The target is a DUF2283 domain-containing protein from Bacillota.

Target sequence: MKFRYDPDADALYIRFNESSICETEEISQGVLLDIDEEGKLVGLEILNASKKLGKPPLTVEVELSKAATI

Starting antibody Fv: VH: QVQLVQSGAEVKKPGSSVKVSCKASGYTFTNYAISWVRQAPGQGLEWMGRIIINNGKTNYAQKFQGRVTITADKSTSTAYMELSSLRSEDTAVYYCARTPQIAIYKGKRLYWGQGTTVTVSS VL: QSVLTQPPSASGTPGQRVTISCSGSSSNIGSSDVNWYQQLPGTAPKLLIYDNNLRPRGVPDRFSGSKSGTSASLAISGLQSEDEADYYCAAYDSSLGEAVFGGGIKLTVL

Here is the predicted structure of the unmutated complex.
């Protein structure tokens, strides 16, 4: 998973894998989803990122769920 | 469907200016950038610059810095490229292209306008 | 002179595999992804390969791209007469702060 911020565009791109992009869909204002020919997620572009996420530097926290029971 | 429709061919005298338009349709104009590329007769492609539609920020190739101005009108979904102080070497086909806003990465599908022939002669 | 270097021409016969090269530097191909454009005579360029090796929808899988170090390659397998065109590589150049193109290569199908 690769994160790239472009300060000129104020856009954040999250690339989940290296599959070919077939189609791009705006799923909400300024949030673009890139999908492959099978409909699987390839990447996510967030426009006006500083307004939506706050100005850089950004922090990402990944917390594990404790409730994974079978 | 994505379309970029450019203004018609122009004949200009040396020292004058030209302004080429590029009307976009079939997508959310403010989600993308518009780049301008030219091609002189028998020559290769040459990147001129781009505009990020959402915020109006521009980047220009150093060769054209000071002579090129790229603008956009969000209300008409139209981008413009103006080149001043024209010389015979500026005779070329000028293309607009829709590009992603992120300049360093990628790689979404690019769409090109049909081209505008600009001829500079005395 | 173009920032990226391509041979001026190449040729092949139908059914052959041809490889088209593009040479750059650490400030462009070495640090940025490569796009390839196909330009048929009298038409606007068309995106053929992006991000080094990815094909847009509608581009046949006989077109493939690769990148190694500061060089990129476009391979065309099963060459067809309609592949006769000019081919351009392109990349971002961090030292110039701009997109750069190769000089183009004219592919002739004999």
């Amino acid at each position: 998973m690769k994160f790239r911020y472009d300060p000129d565009a104020d856009a954040l791109y999250i690339r989940f894998n290296e599959s070919s992009i077939c189609e791009t869909e705006e799923i909400s204002q300024g949030v673009l989803l890139d999908i492959d020919e099978e409909g699987k997620l390839v990447g996510l572009e967030i426009l006006n990122a500083s307004k939506k996420l706050g100005k850089p530097p950004l922090t990402v926290e990944v917390e594990l769920s404790k409730a994974a029971t079978i | 469907q994505v379309q970029l429709v450019q203004s018609g061919a122009e004949v200009k005298k040396p020292g004058s200016s030209v302004k080429v338009s590029c009307k976009a349709s079939g997508y959310t104009f403010t989600n993308y950038a518009i780049s301008w590329v030219r091609q002189a007769p028998g020559q290769g492609l040459e990147w001129m610059g781009r505009i990020i539609i959402n915020n109006g920020k521009t980047n220009y190739a150093q060769k054209f810095q000071g002579r090129v101005t790229i603008t956009a009108d969000k209300s008409t979904s139209t981008a413009y490229m103006e080149l001043s102080s024209l010389r015979s070497e500026d005779t070329a086909v000028y293309y607009c292209a829709r590009t992603p806003q992120i300049a360093i990465y990628k790689g979404k599908r690019l769409y090109w306008g049909q081209g505008t022939t600009v001829t500079v002669s005395s | 002179q173009s920032v990226l270097t391509q041979p001026p021409s190449a040729s092949g016969t139908p059914g052959q595999r041809v490889t088209i090269s593009c040479s750059g530097s650490s400030s462009n191909i070495g640090s940025s992804d490569v796009n390839w454009y196909q330009q048929l005579p009298g038409t606007a360029p068309k995106l053929l390969i992006y991000d080094n090796n990815l094909r847009p929808r509608g581009v046949p899988d006989r077109f493939s791209g690769s990148k190694s170090g500061t060089s990129a390659s476009l391979a065309i397998s099963g060459l067809q007469s309609e592949d006769e065109a000019d081919y351009y590589c392109a990349a971002y150049d961090s030292s110039l702060g701009e997109a750069v193109f190769g000089g183009g290569i004219k592919l002739t199908v004999l």

All structures and binding effects described here are computed predictions, and none has been measured.

## Variant 1

With each chain numbered sequentially, heavy Asn54 hydrogen-bonds to target Asn48, heavy Ile102 lies against target Asp6, Ala11 and Tyr13, heavy Tyr105 has no stable contact, and light Arg57 touches target Cys22. What do heavy N54H, I102Q and Y105W with light R57L do?

Predicted binding is essentially unchanged, so the starting design remains the parent. Heavy His54 adds a hydrogen bond to the backbone of target Ala9, while heavy Gln102 touches only target Asp6. These effects may cancel.

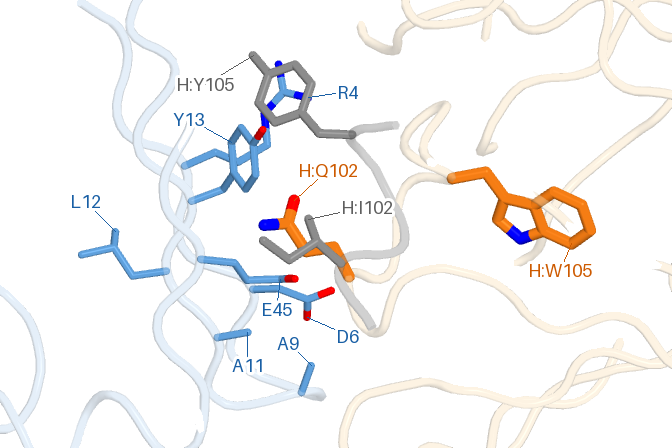
Heavy I102Q and Y105W near target Asp6, Ala11 and Tyr13, with old side chains gray, new ones orange and target residues blue. The close-ups each come from a single predicted structure, whose polar contacts are dashed; the text follows the consensus of the predictions, so the two can differ.

## Variant 2

In CDR-H3, heavy Pro100 makes no lasting contact and heavy Ile104 rests against target Arg4. What follows from P100R and I104D?

Predicted binding is improved, and this becomes the parent. The pose shifts, and heavy Arg100 forms salt bridges with target Asp34 and Glu45 and a hydrogen bond to target Thr24. Heavy Asp104 only grazes target Arg4, so pairing a positive charge with the acidic patch is the likelier cause, though neither change is tested alone.

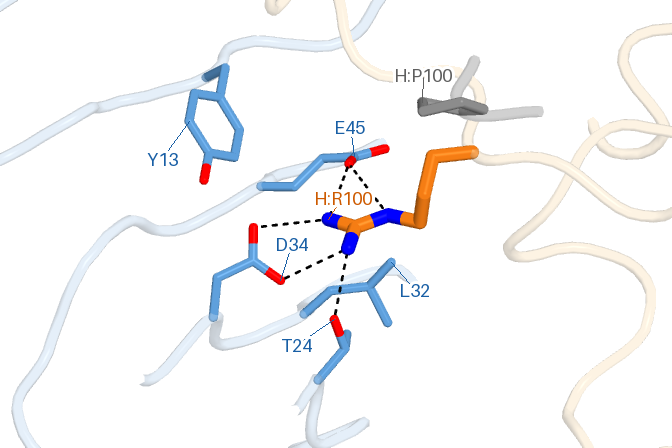
Heavy P100R with target Thr24, Asp34 and Glu45.

## Variant 3

Heavy Gln101 touches target Leu47, while heavy Lys106 pairs with target Glu18 but sits near the like charge of target Arg15. How do Q101P and K106P fare?

The modelled interaction gets stronger, and both prolines are carried forward. Heavy Pro101 keeps the contact with target Leu47, heavy Pro106 sheds both charge interactions, and heavy Arg100 now also lies against target Leu32. A stiffer loop or relief of repulsion could be responsible.

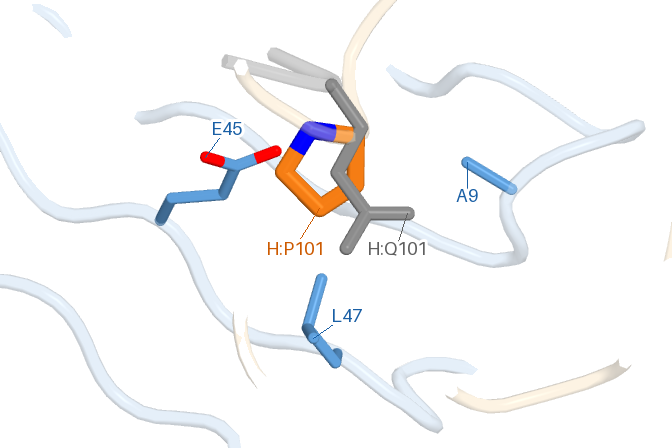
Heavy Q101P with target Ala9, Glu45 and Leu47.

## Variant 4

Heavy Ile102 contacts target Arg4, Asp6, Tyr13 and Glu45, whereas light Asn53 has no regular partner. What happens with heavy I102H and light N53K?

The result is a predicted loss, and the parent stays. Heavy His102 adds a hydrogen bond to the backbone of target Arg4 and reaches target Ala11 and Leu12, while light Lys53 finds no partner. These contacts do not explain the loss.

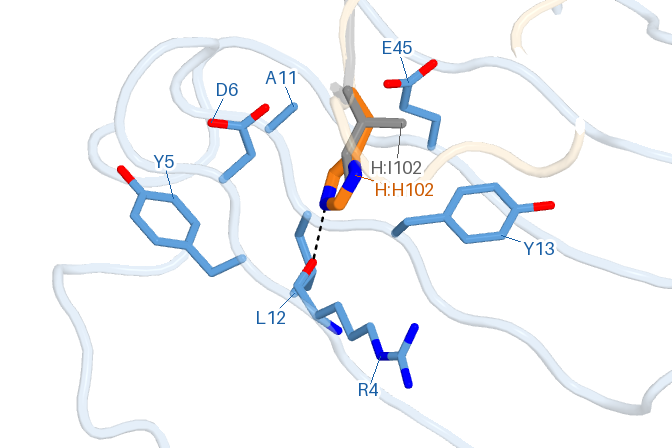
Heavy I102H with target Arg4, Asp6, Leu12 and Tyr13.

## Variant 5

Heavy Ala103 bonds through its backbone to target Asp6, and light Tyr50 hydrogen-bonds to the backbone of target Ile21. What if heavy I102H returns alongside heavy A103K, light Y50A and light N53I?

This variant is superior by the score and becomes the parent. Heavy His102 hydrogen-bonds to the target backbone at Arg4, Asp6 and Ala11, and heavy Lys103 adds packing against target Asp6. Light Ala50 loses its contact, but heavy Pro106 meets target Ile21 and light Leu54 meets target Cys22. Given variant 4, any benefit of histidine seems to depend on the accompanying changes.

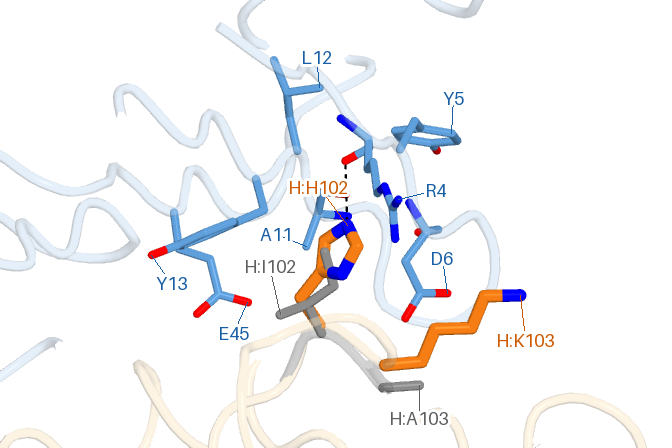
Heavy I102H and A103K with target Arg4, Asp6 and Ala11.

## Variant 6

Heavy Arg100 bridges target Asp34 and Glu45, and heavy His102 bonds to the target backbone. What is the effect of R100K and H102P?

Predicted binding is greatly reduced, and the parent is kept. No reliable pose emerges. Lysine retains the charge but lacks arginine's broad hydrogen-bonding group, and proline cannot donate hydrogen bonds, so either could contribute.

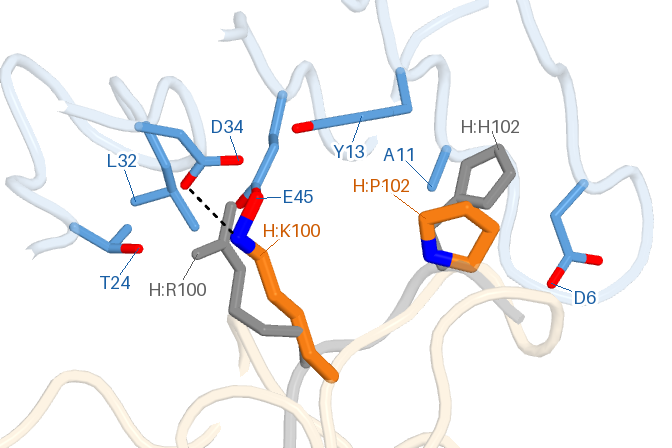
Heavy R100K and H102P with target Asp6, Asp34 and Glu45.

## Variant 7

Heavy Pro101 sits against target Leu47, and light Asp51 just brushes target Ile21. What comes of heavy P101M with light D51M?

A large predicted loss leaves the parent in place. Heavy Met101 adds contact with target Ala9 and light Met51 with target Arg15, but CDR-H1 loses hydrogen bonds to target Gln29 and Gly30. The longer side chains may nudge that loop out of position.

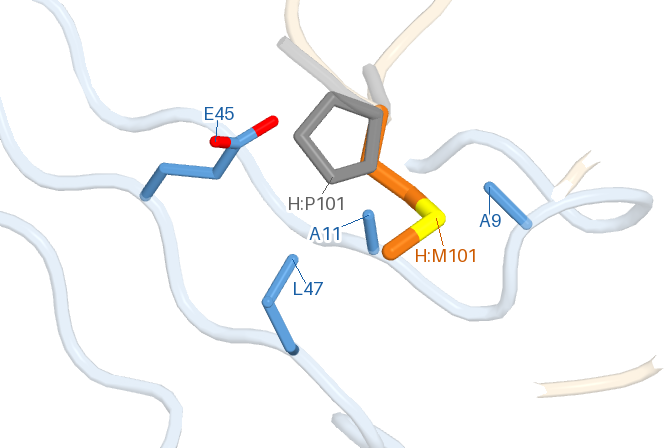
Heavy P101M with target Ala9 and Leu47.

## Variant 8

Heavy His102 bonds to the target backbone at Arg4, Asp6 and Ala11, and heavy Lys103 leans on target Asp6. How do H102E and K103R compare?

They are far inferior by the score and are dropped. Salt bridges form from heavy Glu102 to target Arg4 and from heavy Arg103 to target Asp6 and Asp8. However, the histidine's side-chain bonds vanish and the glutamate puts negative charge beside target Asp6, which probably outweighs the new pairs.

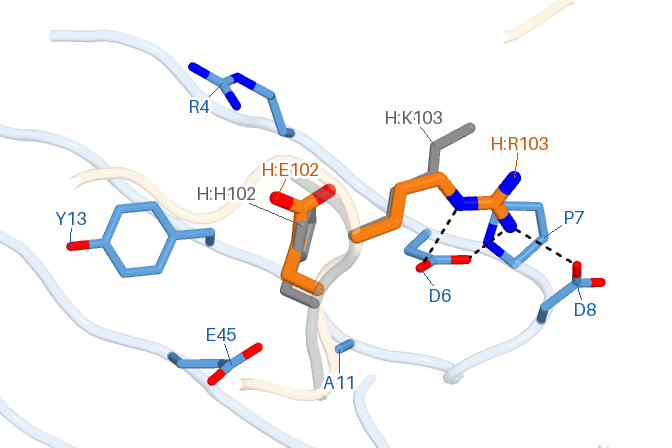
Heavy H102E and K103R with target Arg4, Asp6 and Asp8.

## Variant 9

Heavy Tyr105 lies against target Tyr13 and Ile21 and hydrogen-bonds to target Asp34. What if Y105M joins heavy R100K, H102P and K103A, at positions facing target Asp6 and Glu45?

The modelled interaction gets much weaker, so the parent stands. The antibody cannot be placed with confidence. Since R100K and H102P already did this in variant 6, little can be inferred about the other changes.

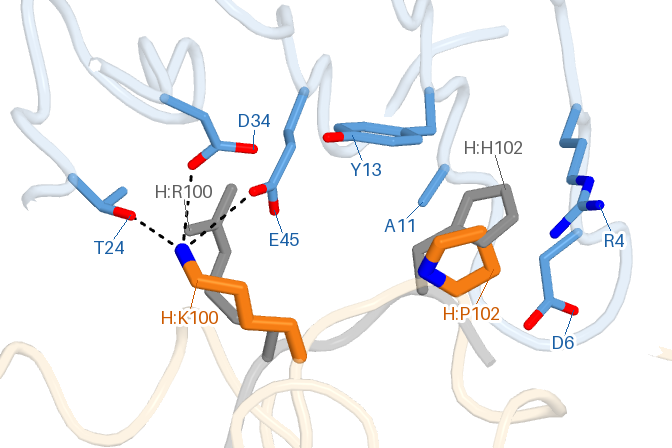
Heavy R100K and H102P with target Tyr13, Asp34 and Glu45.

## Variant 10

Heavy Thr30 hydrogen-bonds to target Gln29 and heavy Arg109 to the backbone of target Ile21, while heavy Tyr32 and light Asp51 only skim the surface. What do heavy T30L, Y32E and R109V with light D51E bring?

They bring a large predicted loss and are discarded. Both hydrogen bonds disappear, a plausible cause, since leucine and valine side chains cannot make them. Light Glu51 gains a salt bridge to target Arg15 but approaches the like charge of target Glu18.

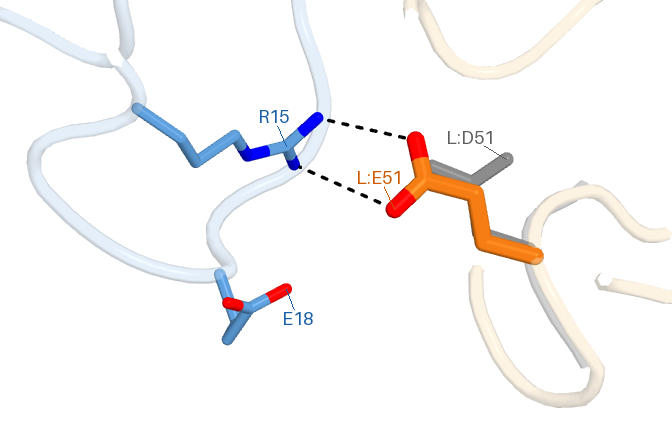
Light D51E with target Arg15 and Glu18, the old binder overlaid on the new pose.

## Variant 11

Heavy Arg100, His102, Lys103 and Asp104 together span target Arg4, Asp6, Asp34 and Glu45. What results from R100K, H102L, K103A and D104P?

Predicted binding is sharply reduced, and the parent is retained. There is no trustworthy pose to inspect, but stripping so many polar groups from the loop probably leaves it poorly matched to this charged surface.

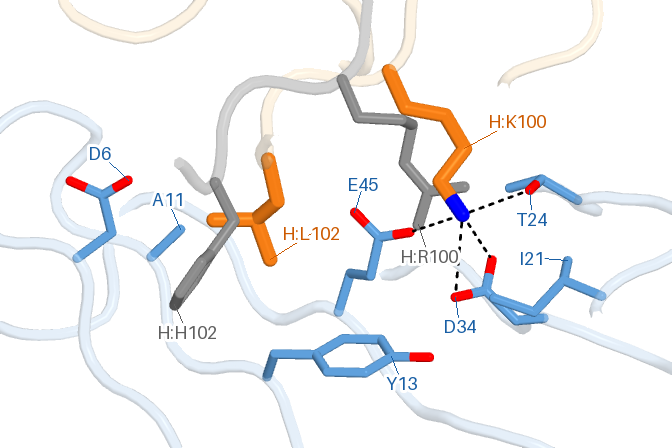
Heavy R100K and H102L with target Asp6, Asp34 and Glu45.

## Variant 12

Heavy Asn55 bonds to the target backbone at Asp8 and Ala9, heavy Arg100 and Tyr105 share target Asp34, and heavy Lys103 touches target Asp6. How do N55D, R100L, K103V and Y105V fare?

The variant is far inferior by the score and is set aside. Its pose is uncertain. Aliphatic side chains cannot supply the polar bonds to target Asp34, and heavy Asp55 might repel target Asp8.

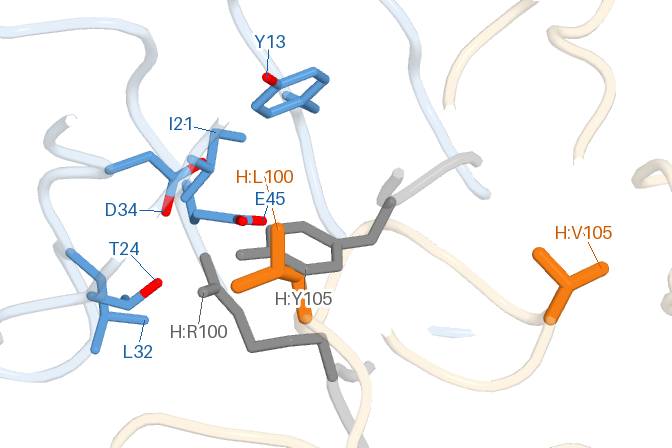
Heavy R100L and Y105V with target Tyr13, Asp34 and Glu45.

## Variant 13

Heavy Asn31 bonds to the backbone of target Gly30 and touches target Leu32, while heavy Pro101 meets target Leu47. What do N31I and P101K do?

The modelled interaction becomes far weaker, and neither change is kept. No dependable pose is found. Isoleucine gives up a hydrogen-bonding amide, and lysine may bring charge to a nonpolar contact.

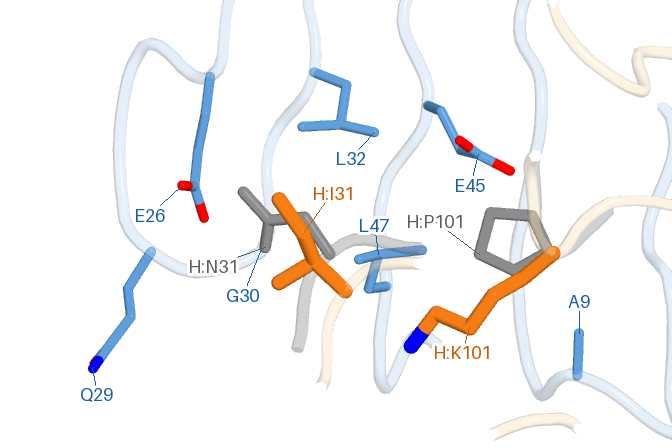
Heavy N31I and P101K with target Gly30, Leu32 and Leu47.

## Variant 14

Heavy Tyr27 scarcely reaches target Glu26, and heavy Lys103 rests on target Asp6. What follows from Y27D and K103V?

Predicted binding is reduced, so the parent stays. Heavy Val103 preserves both the backbone bond and the packing with target Asp6, but CDR-H1 loses its bonds to target Gln29 and Gly30. Heavy Tyr27 may help shape that loop, although the two changes cannot be separated.

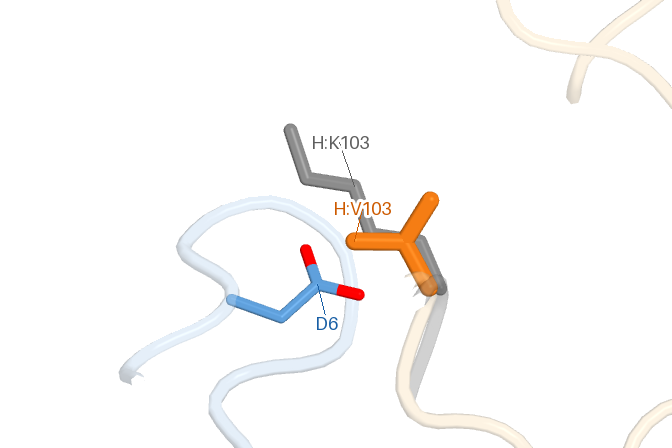
Heavy K103V with target Asp6.

## Variant 15

Heavy Arg100 pairs with target Asp34 and Glu45, and heavy His102 also contacts that glutamate. What if R100P and H102R move the arginine along the loop?

The predicted loss is large, and the parent is unaltered. Heavy Arg102 does pair with target Glu45, but heavy Pro100 makes no stable contact, and the histidine's bonds to the target backbone are gone. Where the charge sits appears to matter.

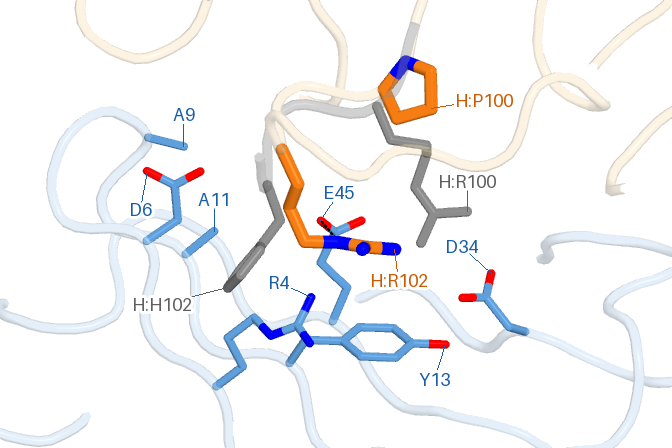
Heavy R100P and H102R with target Tyr13, Asp34 and Glu45.

## Variant 16

Heavy Lys103 contacts target Asp6, and heavy Arg109 bonds to the backbone of target Ile21. What is the effect of K103T and R109W?

Predicted binding is much reduced, and both changes are dropped. Heavy Thr103 adds a hydrogen bond to target Asp6, but heavy Trp109 loses contact, heavy His102 loses its bond to target Arg4, and heavy Asp104 nears the like charge of target Asp6. The loop probably sits less favorably.

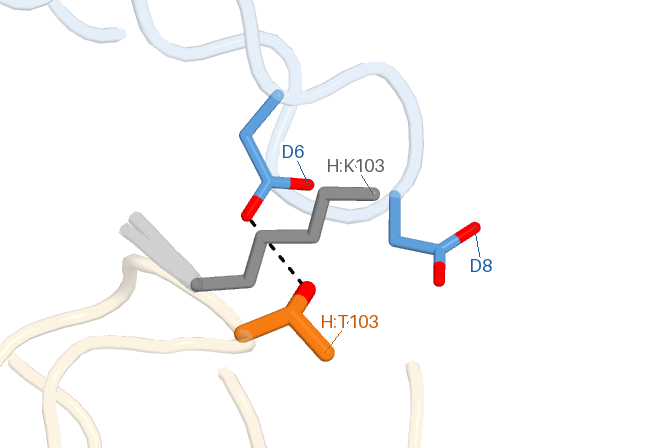
Heavy K103T with target Asp6 and Asp8.

## What the predictions favor

The best design is variant 5, far superior to the start by the score, with a moderately confident predicted interface. It carries heavy P100R, Q101P, I102H, A103K, I104D and K106P, plus light Y50A and N53I.

Final sequence: VH: QVQLVQSGAEVKKPGSSVKVSCKASGYTFTNYAISWVRQAPGQGLEWMGRIIINNGKTNYAQKFQGRVTITADKSTSTAYMELSSLRSEDTAVYYCARTRPHKDYPGKRLYWGQGTTVTVSS VL: QSVLTQPPSASGTPGQRVTISCSGSSSNIGSSDVNWYQQLPGTAPKLLIADNILRPRGVPDRFSGSKSGTSASLAISGLQSEDEADYYCAAYDSSLGEAVFGGGIKLTVL

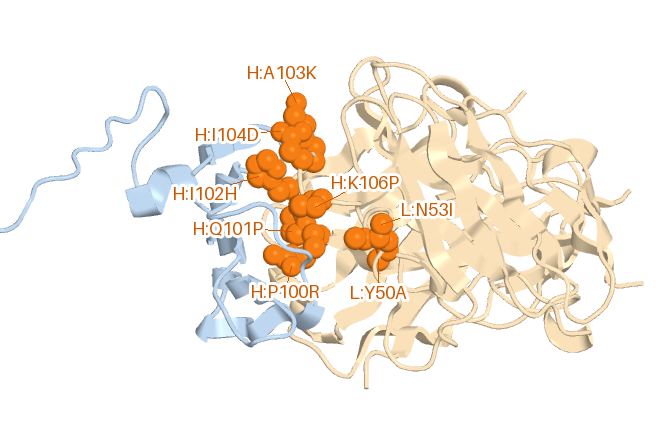
The final complex, with the target pale blue, the binder pale orange and side chains that differ from the start as orange spheres.

CDR-H3 carries most of the interface, though preferences at single positions are inferred from grouped changes. The predictions favor arginine at heavy 100 for target Asp34 and Glu45, compact proline at heavy 101 against target Leu47, and, in this setting, histidine at heavy 102 to bond with the target backbone. Heavy 103 holds target Asp6 through its backbone with several side chains, lysine being the one retained. Heavy Tyr105 and Pro106 cover target Tyr13 and Ile21, while polar side chains at heavy 30, 31, 55 and 109 supply the surrounding hydrogen bonds.

The predictions disfavor variants that replace heavy Arg100, even with lysine, put an acid close to target Asp6, or trade those surrounding polar groups for hydrophobic ones. Extra salt bridges or packing bring no predicted gain in the variants that sacrifice several of these hydrogen bonds.